Student: I have a nanobody designed against the bacterial XisI protein. How does it sit on its target?

The target sequence is: MDKLERYRDIIEHALREVVRSTESAETYAAANLRDKAVFDRRADSYLIVRQGWDGRKHINNVVVHVEILDGKIWVQEDWLEDGITAALEAAGIPKSDIVLGFYPADVRPHTEYAVA

The starting nanobody is: QVQLQESGGGLVQAGGSLRLSCAASGNINSLNPMGWYRQAPGKEREFVASILLGVFTDYADSVKGRFTISRDNAKNTVYLQMNSLKPEDTAVYYCAVGRRSVYGLEEGPAYWGQGTQVTVSS

Folding the sequences together gives this model.
Amino acid sequence: MDKLERYRDIIEHALREVVRSTESAETYAAANLRDKAVFDRRADSYLIVRQGWDGRKHINNVVVHVEILDGKIWVQEDWLEDGITAALEAAGIPKSDIVLGFYPADVRPHTEYAVA
Amino acid sequence: QVQLQESGGGLVQAGGSLRLSCAASGNINSLNPMGWYRQAPGKEREFVASILLGVFTDYADSVKGRFTISRDNAKNTVYLQMNSLKPEDTAVYYCAVGRRSVYGLEEGPAYWGQGTQVTVSS
């Protein structure tokens, strides 16, 4: 199996599970919010967008943004309380293939994840 | 889901030192920035210091060179060493923890402690 094809499948599954768990949350339904997965395998860009209304405030925010760049998984945005990396690692993606893209490059060597 | 317990406050003469501690419990790790805010009577709560990954520190200009933040990631405990204390440092000091994927605490902490009083007499 192609490693990157496996990674794409893992990312999509992990993000769908986030959407499923959020949809069942009681406070989420009451606040008229929804999480939507947006997948583009051609660009290797995978997002969750939180959309709806908090009173008069329009909510339309990227809560998770994962990319595949140069054979590695870049976490560009991650607003999840527990983070998305745990799900990726549990599915068998090594920390050496995950980059915390929301950190500047000089911060990344201080993590257990890849620099690039 | 995160609970913060400050300790180490008290009364000290100007020029003295204090060391604050804050133990965090719950779902946090080294990717959550931790730090300190303070609030003097009649003033807004203000940023003091933050630390990320045990190494990346930031300080308010008013405390640079006098205060040192550090963190024990194994215990999820942050410390603030306060030296050369001035009466202007008198405040309630609050421990704070930020969400993951944010470099520091400037976008607002997700969790707050109950506060510990620091009083610096002249």

Tutor: Every structure and binding outcome here is computed, and none is measured. Numbering runs sequentially along each chain, with no antibody scheme.

The binder's CDR3 lies along the target's D78 to D82, with hydrogen bonds from S101 to the D78 backbone, R100 to the D82 backbone and Y111 to E81. In CDR1, N27 hydrogen-bonds to the target's D82, and L31 rests on its L100 and Y103. CDR2 covers the target's Y103, V107, H110 and T111. Both chains have a Y103, so watch whose is meant.

Student: Does R99→Y + R100→P strengthen binding?

Tutor: No, predicted binding gets weaker. The binder's R99 lay against the target's W79, and R100 bonded to the D82 backbone. The variant has no reliable pose, so neither mutation can be singled out. The starting design stays the current lead.

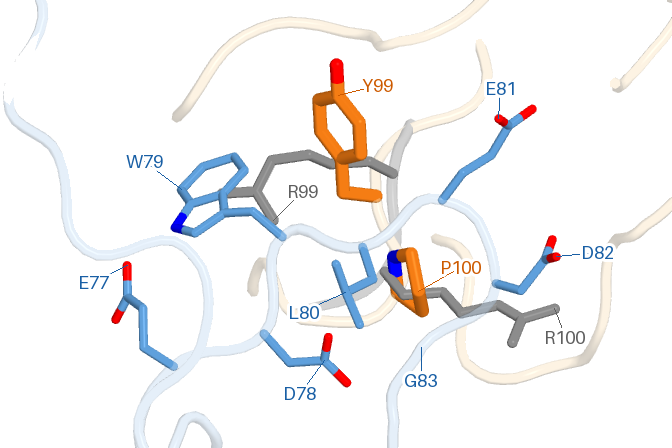
R99→Y + R100→P near the target's W79, E81 and D82, with old side chains gray, new ones orange and target residues blue. Each close-up shows one of several predicted models, with close polar atoms joined by dashes; the text counts only contacts that most of the models share.

Student: How does R99→Y + S101→G alter recognition of the target?

Tutor: Predicted recognition improves, and this becomes the current lead. The binder's Y99 keeps the contact with W79 and also reaches E81. G101 gives up serine's packing on the target's D78 and F102 but makes a backbone-to-backbone hydrogen bond with D78. The binder's Y103 gains the target's Y103 and P104, and Y111 now packs against E81. Glycine may let the loop settle closer, though this comparison cannot divide the credit.

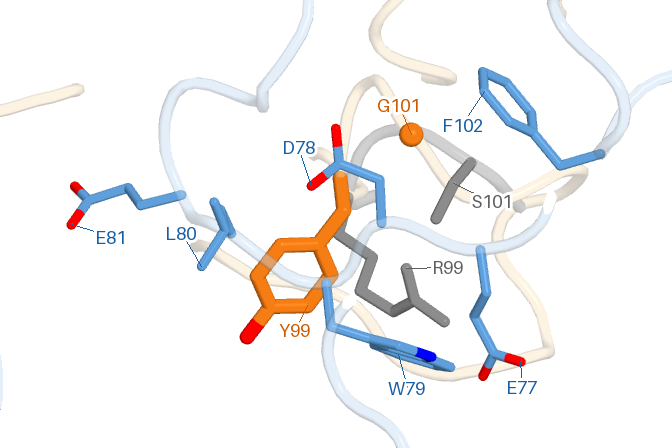
R99→Y + S101→G beside the target's D78, W79, E81 and F102.

Student: Would ordering L53→Y + F56→I give me a better binder?

Tutor: No, a much worse one is predicted. In the current lead, CDR2's L53 touches the target's T111, and F56 covers V107 and H110. Enlarging one side chain while removing the other's ring may spoil the fit, but no dependable pose emerges to show it.

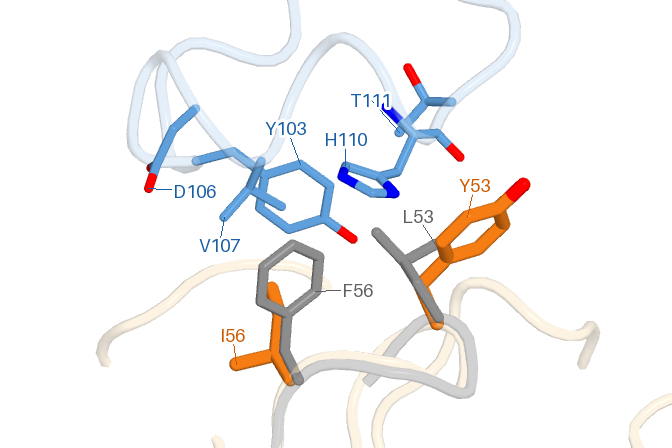
L53→Y + F56→I laid onto the earlier pose, near the target's V107, H110 and T111.

Student: What is your verdict on N27→K + L31→T: help, hindrance or neither?

Tutor: A large hindrance to predicted binding, with no trustworthy pose. Both CDR1 contacts change: N27's hydrogen bond to the target's D82, and L31's packing on its L100 and Y103. Threonine is shorter and more polar than leucine, so it probably covers that hydrophobic patch poorly.

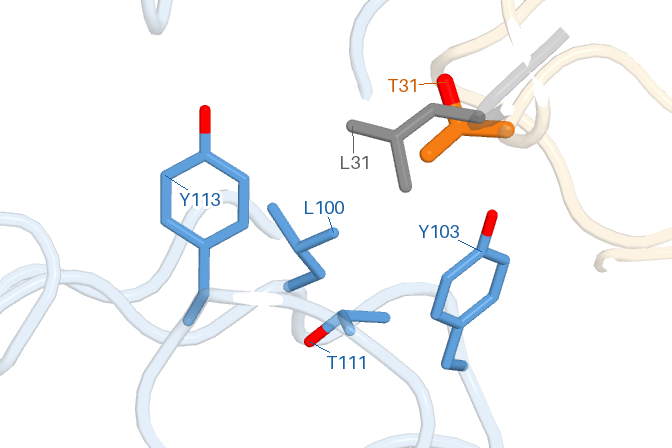
L31→T beside the target's L100 and Y103.

Student: Does Y99→R + G101→Y + V102→S strengthen binding?

Tutor: No, predicted binding gets far weaker, and the pose is uncertain. The binder's Y99 and V102 both lay on the target's W79, while G101 met the D78 backbone. A bulky ring replaces glycine just as its neighbours turn more polar, and any of these changes could matter.

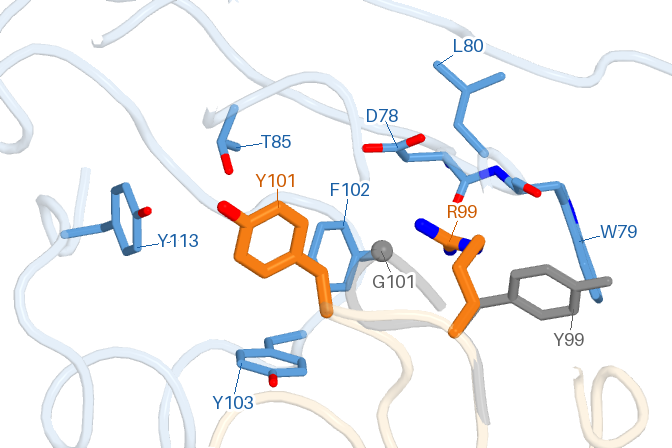
Y99→R and G101→Y laid onto the earlier pose, near the target's D78, W79 and F102.

Student: How does G101→R alone alter recognition?

Tutor: Predicted recognition worsens. The arginine forms a salt bridge with the target's E77 and lies on W79 and F102, and the binder's R100 gains a backbone hydrogen bond with the target's Y103. However, position 101 loses its backbone bond to D78, and the binder's Y103 leaves the target's Y103 and P104. Accommodating a long side chain seems to cost more than the new contacts repay.

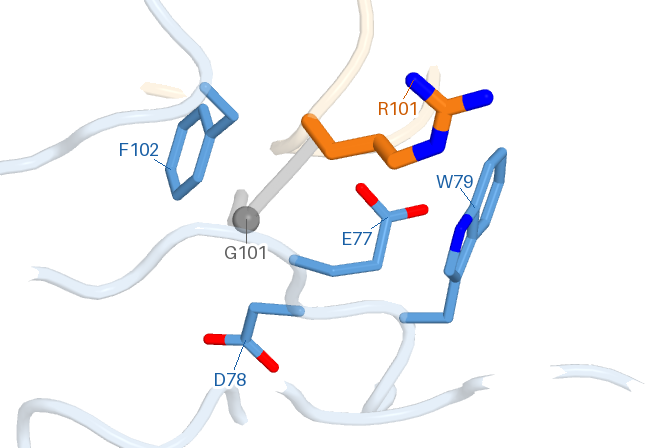
G101→R among the target's E77, D78, W79 and F102.

Student: Would L31→G + R100→H give me a better binder?

Tutor: No, the prediction is a far worse binder with no settled pose. Glycine removes the side chain that covered the target's L100 and Y103, while histidine replaces an arginine lying on D82 and G83. I suspect the lost hydrophobic contact, but the mutations are not separated.

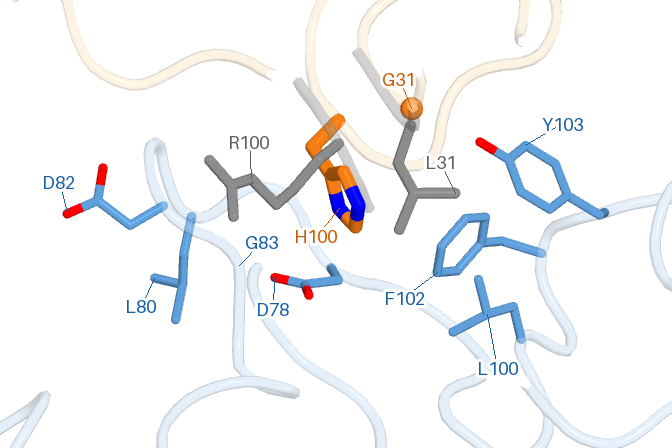
L31→G + R100→H near the target's D82, G83, L100 and Y103.

Student: Is F56→A + Y103→R a help, a hindrance or neither?

Tutor: A predicted hindrance. The binder loses two aromatic rings: F56 from the target's V107 and H110, and Y103 from the target's Y103, P104 and V107. Neither a methyl group nor a charged chain is a likely substitute there, though the pose is too doubtful to confirm that.

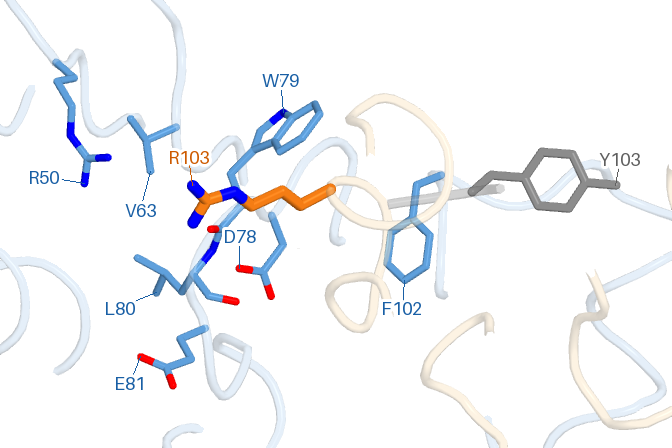
Y103→R laid onto the earlier pose, near the target's D78, W79 and F102.

Student: Does G101→H strengthen binding?

Tutor: No, predicted binding gets much weaker. This single mutation is enough to leave the complex without a reliable pose. As with arginine, I infer that a large side chain interferes with the binder's close backbone approach to the target's D78.

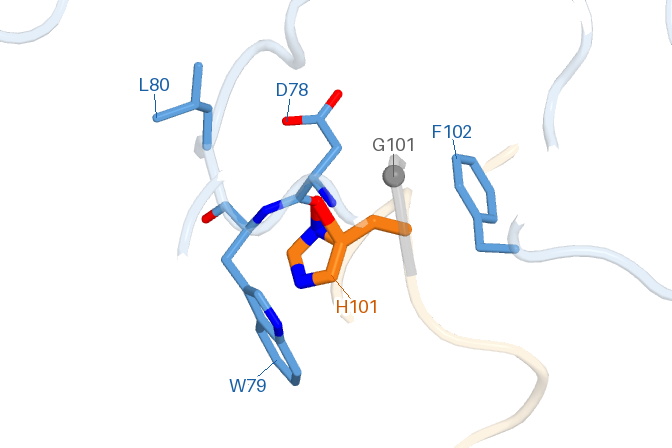
G101→H beside the target's D78, W79 and F102.

Student: How does L53→I alter recognition?

Tutor: Predicted recognition worsens. The binder's leucine touched the target's T111, whereas isoleucine touches Y103 and H110 instead. The two are equally large and similarly hydrophobic, so the position of the branch may matter, but the contacts alone don't explain the drop.

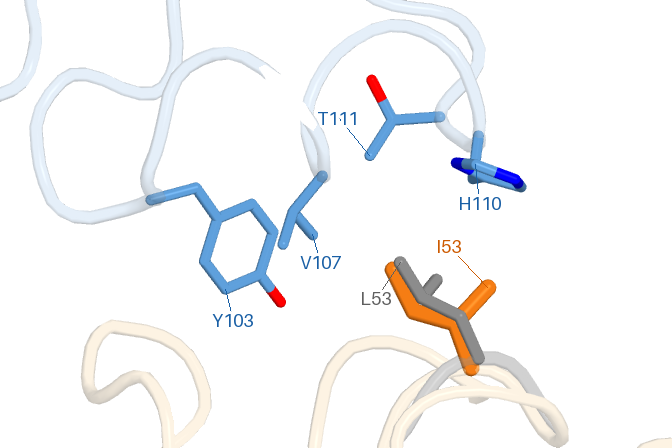
L53→I near the target's Y103, H110 and T111.

Student: Would N27→K by itself give me a better binder?

Tutor: No, a worse one is expected. Lysine packs against the target's D82 and replaces asparagine's hydrogen bond with a salt bridge, while the two Y103 residues lose contact. A flexible, charged side chain pays a price in ordering and desolvation, which may outweigh the attraction. The drop is smaller than with N27→K + L31→T, suggesting that threonine did harm of its own.

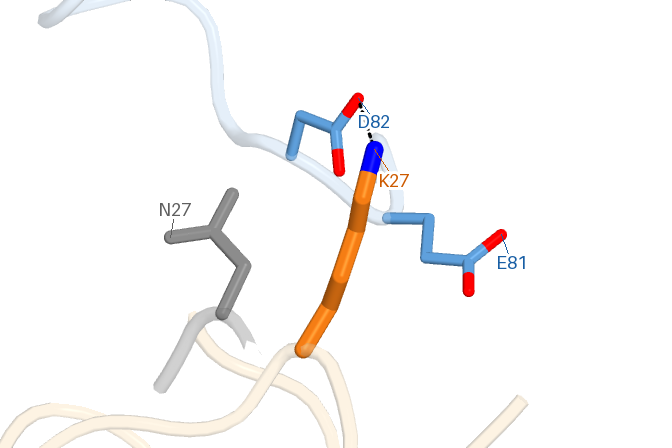
N27→K beside the target's E81 and D82.

Student: What is your verdict on G101→H + Y111→N?

Tutor: A large predicted hindrance, again without a credible pose. The binder's Y111 both hydrogen-bonded to and rested on the target's E81, which a short asparagine may not reach. But histidine at 101 was already very damaging alone, so this says little about position 111.

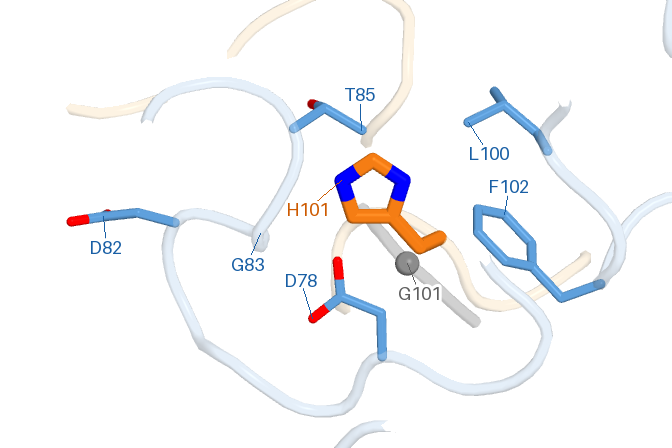
G101→H near the target's D78 and F102.

Student: Does V102→S strengthen binding?

Tutor: No, modelled binding gets weaker. The binder's serine still touches the target's W79, as valine did. Its small polar side chain probably covers the indole ring less well, so keeping a contact need not mean keeping its value.

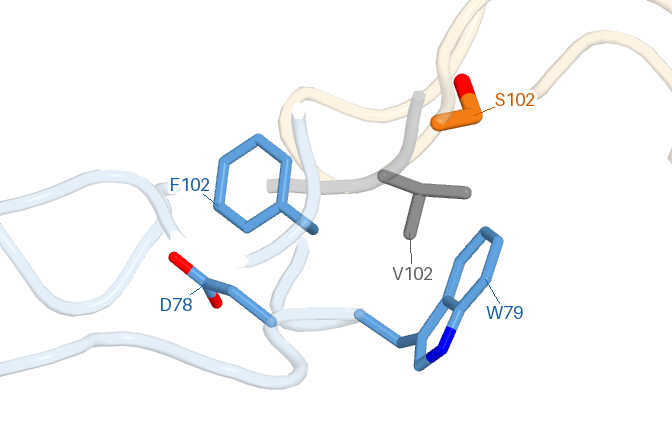
V102→S against the target's W79.

Student: How does L31→F + Y103→F alter recognition?

Tutor: Predicted recognition worsens sharply, and no convincing pose remains. The binder's L31, on the target's L100 and Y103, grows into a ring. The binder's Y103, on the target's Y103, P104 and V107, loses its hydroxyl. Both replacements stay hydrophobic, and the old contacts don't explain so large a loss.

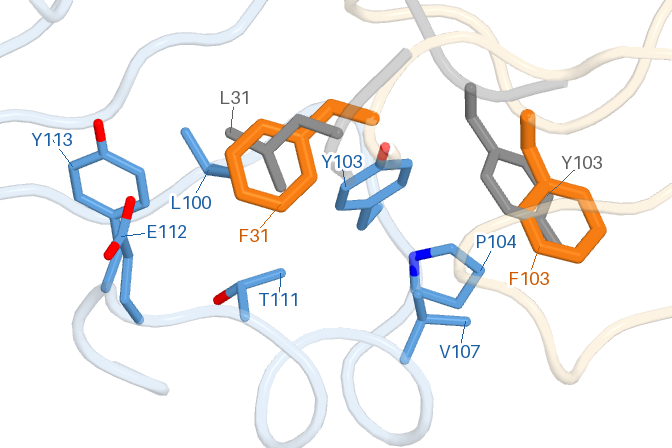
L31→F + Y103→F near the target's L100, Y103, P104 and V107.

Student: Would L53→R + R100→K give me a better binder?

Tutor: No, a far worse one is predicted, with an unresolved pose. Arginine brings a charge to where the binder's L53 met the target's T111, and lysine replaces the arginine on D82 and G83. Position 53 was sensitive even to isoleucine, which makes it a suspect, though lysine may contribute.

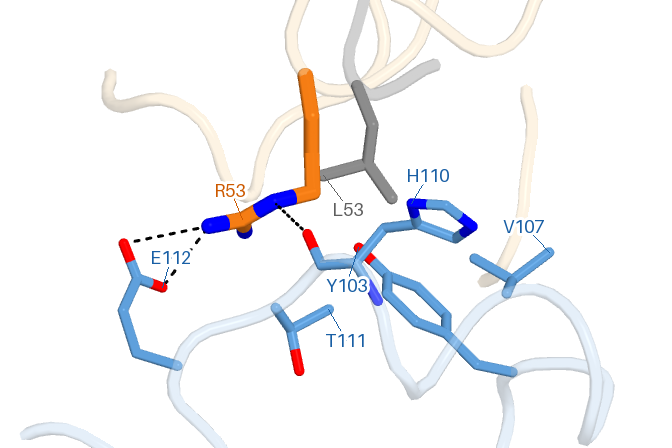
L53→R near the target's H110 and T111.

Student: Is R100→P on its own a help, a hindrance or neither?

Tutor: A help to predicted binding, and it becomes the current lead. The binder's arginine touched the target's D82 and G83, and proline keeps only D82. The contacts don't explain the gain, but proline may stiffen the loop in a useful shape.

Recall that R99→Y + R100→P fared worse than the start. That variant differs from this one only in having serine at 101, so alongside Y99 and P100 the predictions favor glycine there.

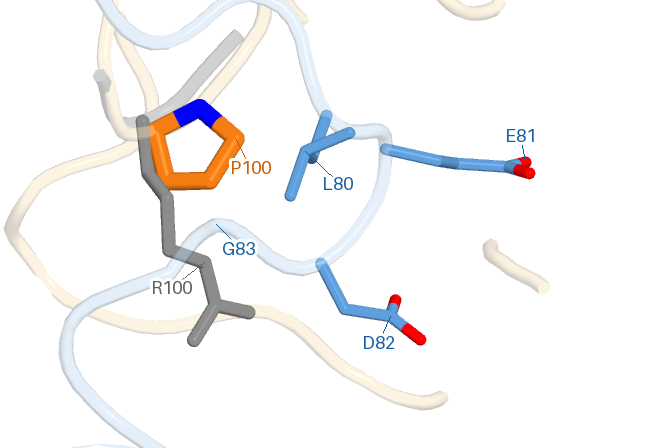
R100→P beside the target's D82 and G83.

Student: Does N29→S + L31→F + G104→R strengthen binding?

Tutor: Yes, it strengthens predicted binding, and all three mutations join the current lead. The binder's F31 keeps the target's L100 and Y103 and extends to T111 and Y113. Positions 29 and 104 make no consistent target contact before or after. The binder's Y99 moves from W79 to L80, and its Y103 lets go of V107.

The broader ring at 31 is a plausible cause, but it is not isolated. It also appeared in the much poorer L31→F + Y103→F, so its value may depend on the surrounding residues.

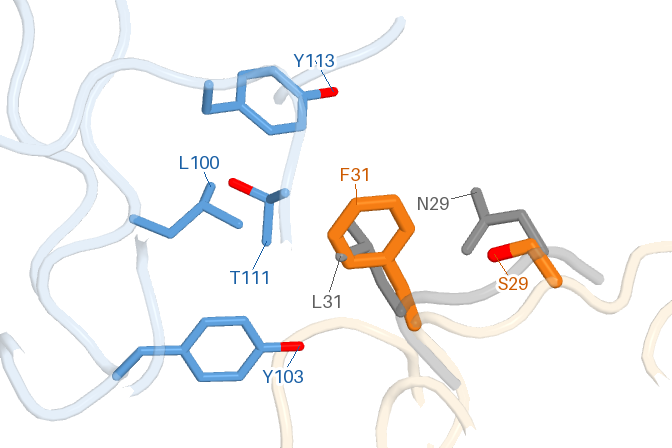
N29→S and L31→F, with the target's L100, Y103, T111 and Y113.

Student: How does Y103→N + E107→K alter recognition?

Tutor: Predicted recognition worsens greatly, leaving no dependable pose. Asparagine removes the binder's ring from the target's Y103 and P104, and lysine reverses the charge of a residue that only grazed W79. The lost ring seems the likelier cause, though the charge could also matter.

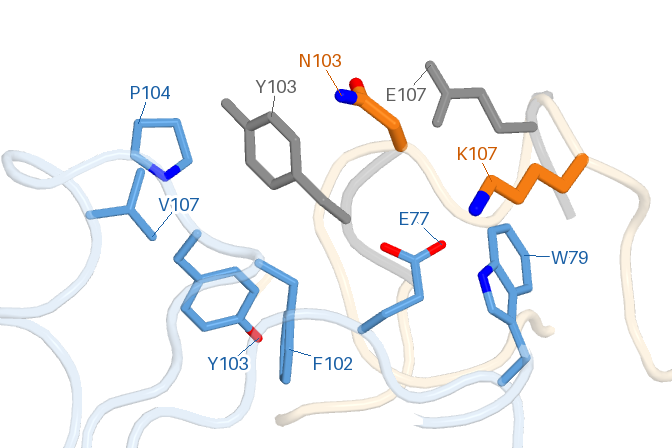
Y103→N + E107→K laid onto the earlier pose, near the target's W79, Y103 and P104.

Student: Which design comes out best overall?

Tutor: The one carrying N29→S + L31→F + R99→Y + R100→P + S101→G + G104→R. It is predicted to bind far better than the start, and its modelled interface is confident.

Its sequence is: QVQLQESGGGLVQAGGSLRLSCAASGNISSFNPMGWYRQAPGKEREFVASILLGVFTDYADSVKGRFTISRDNAKNTVYLQMNSLKPEDTAVYYCAVGYPGVYRLEEGPAYWGQGTQVTVSS

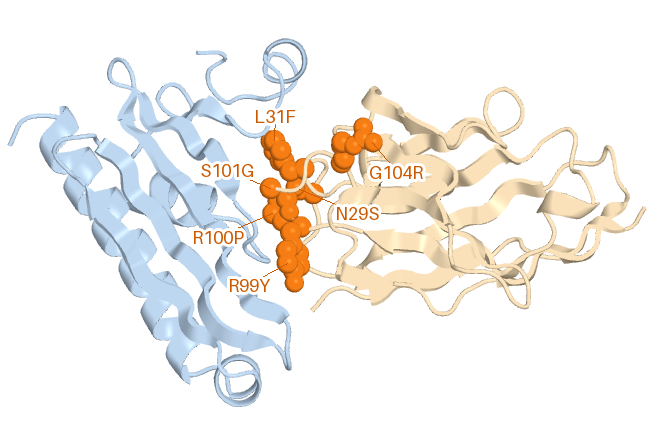
The final complex, with the target pale blue, the binder pale orange and side chains that differ from the start as orange spheres.

Student: So what does this target want from a binder?

Tutor: The predictions favor hydrophobic and aromatic cover around the target's Y103. The binder's F31 spans L100, Y103, T111 and Y113, with its L52, L53 and Y103 also meeting that target tyrosine, and F56 covering V107 and H110. Leucine is preferred to isoleucine at 53. Every variant replacing the binder's F56 or Y103 fared worse, though always with another mutation present.

Along the target's W79 to D82, they favor a compact, largely uncharged set of binder residues: V102 on W79, Y99 on L80 and E81, and P100 on D82, with hydrogen bonds from Y111 to E81 and N27 to D82. Glycine suits position 101, although its bond to D78 is not among the final contacts.

They argue against bulk at binder position 101, serine at 102 and probably small side chains at 31. They also discourage adding positive charge just because an acidic residue is near, since both K27 and R101 form salt bridges and still weaken predicted binding.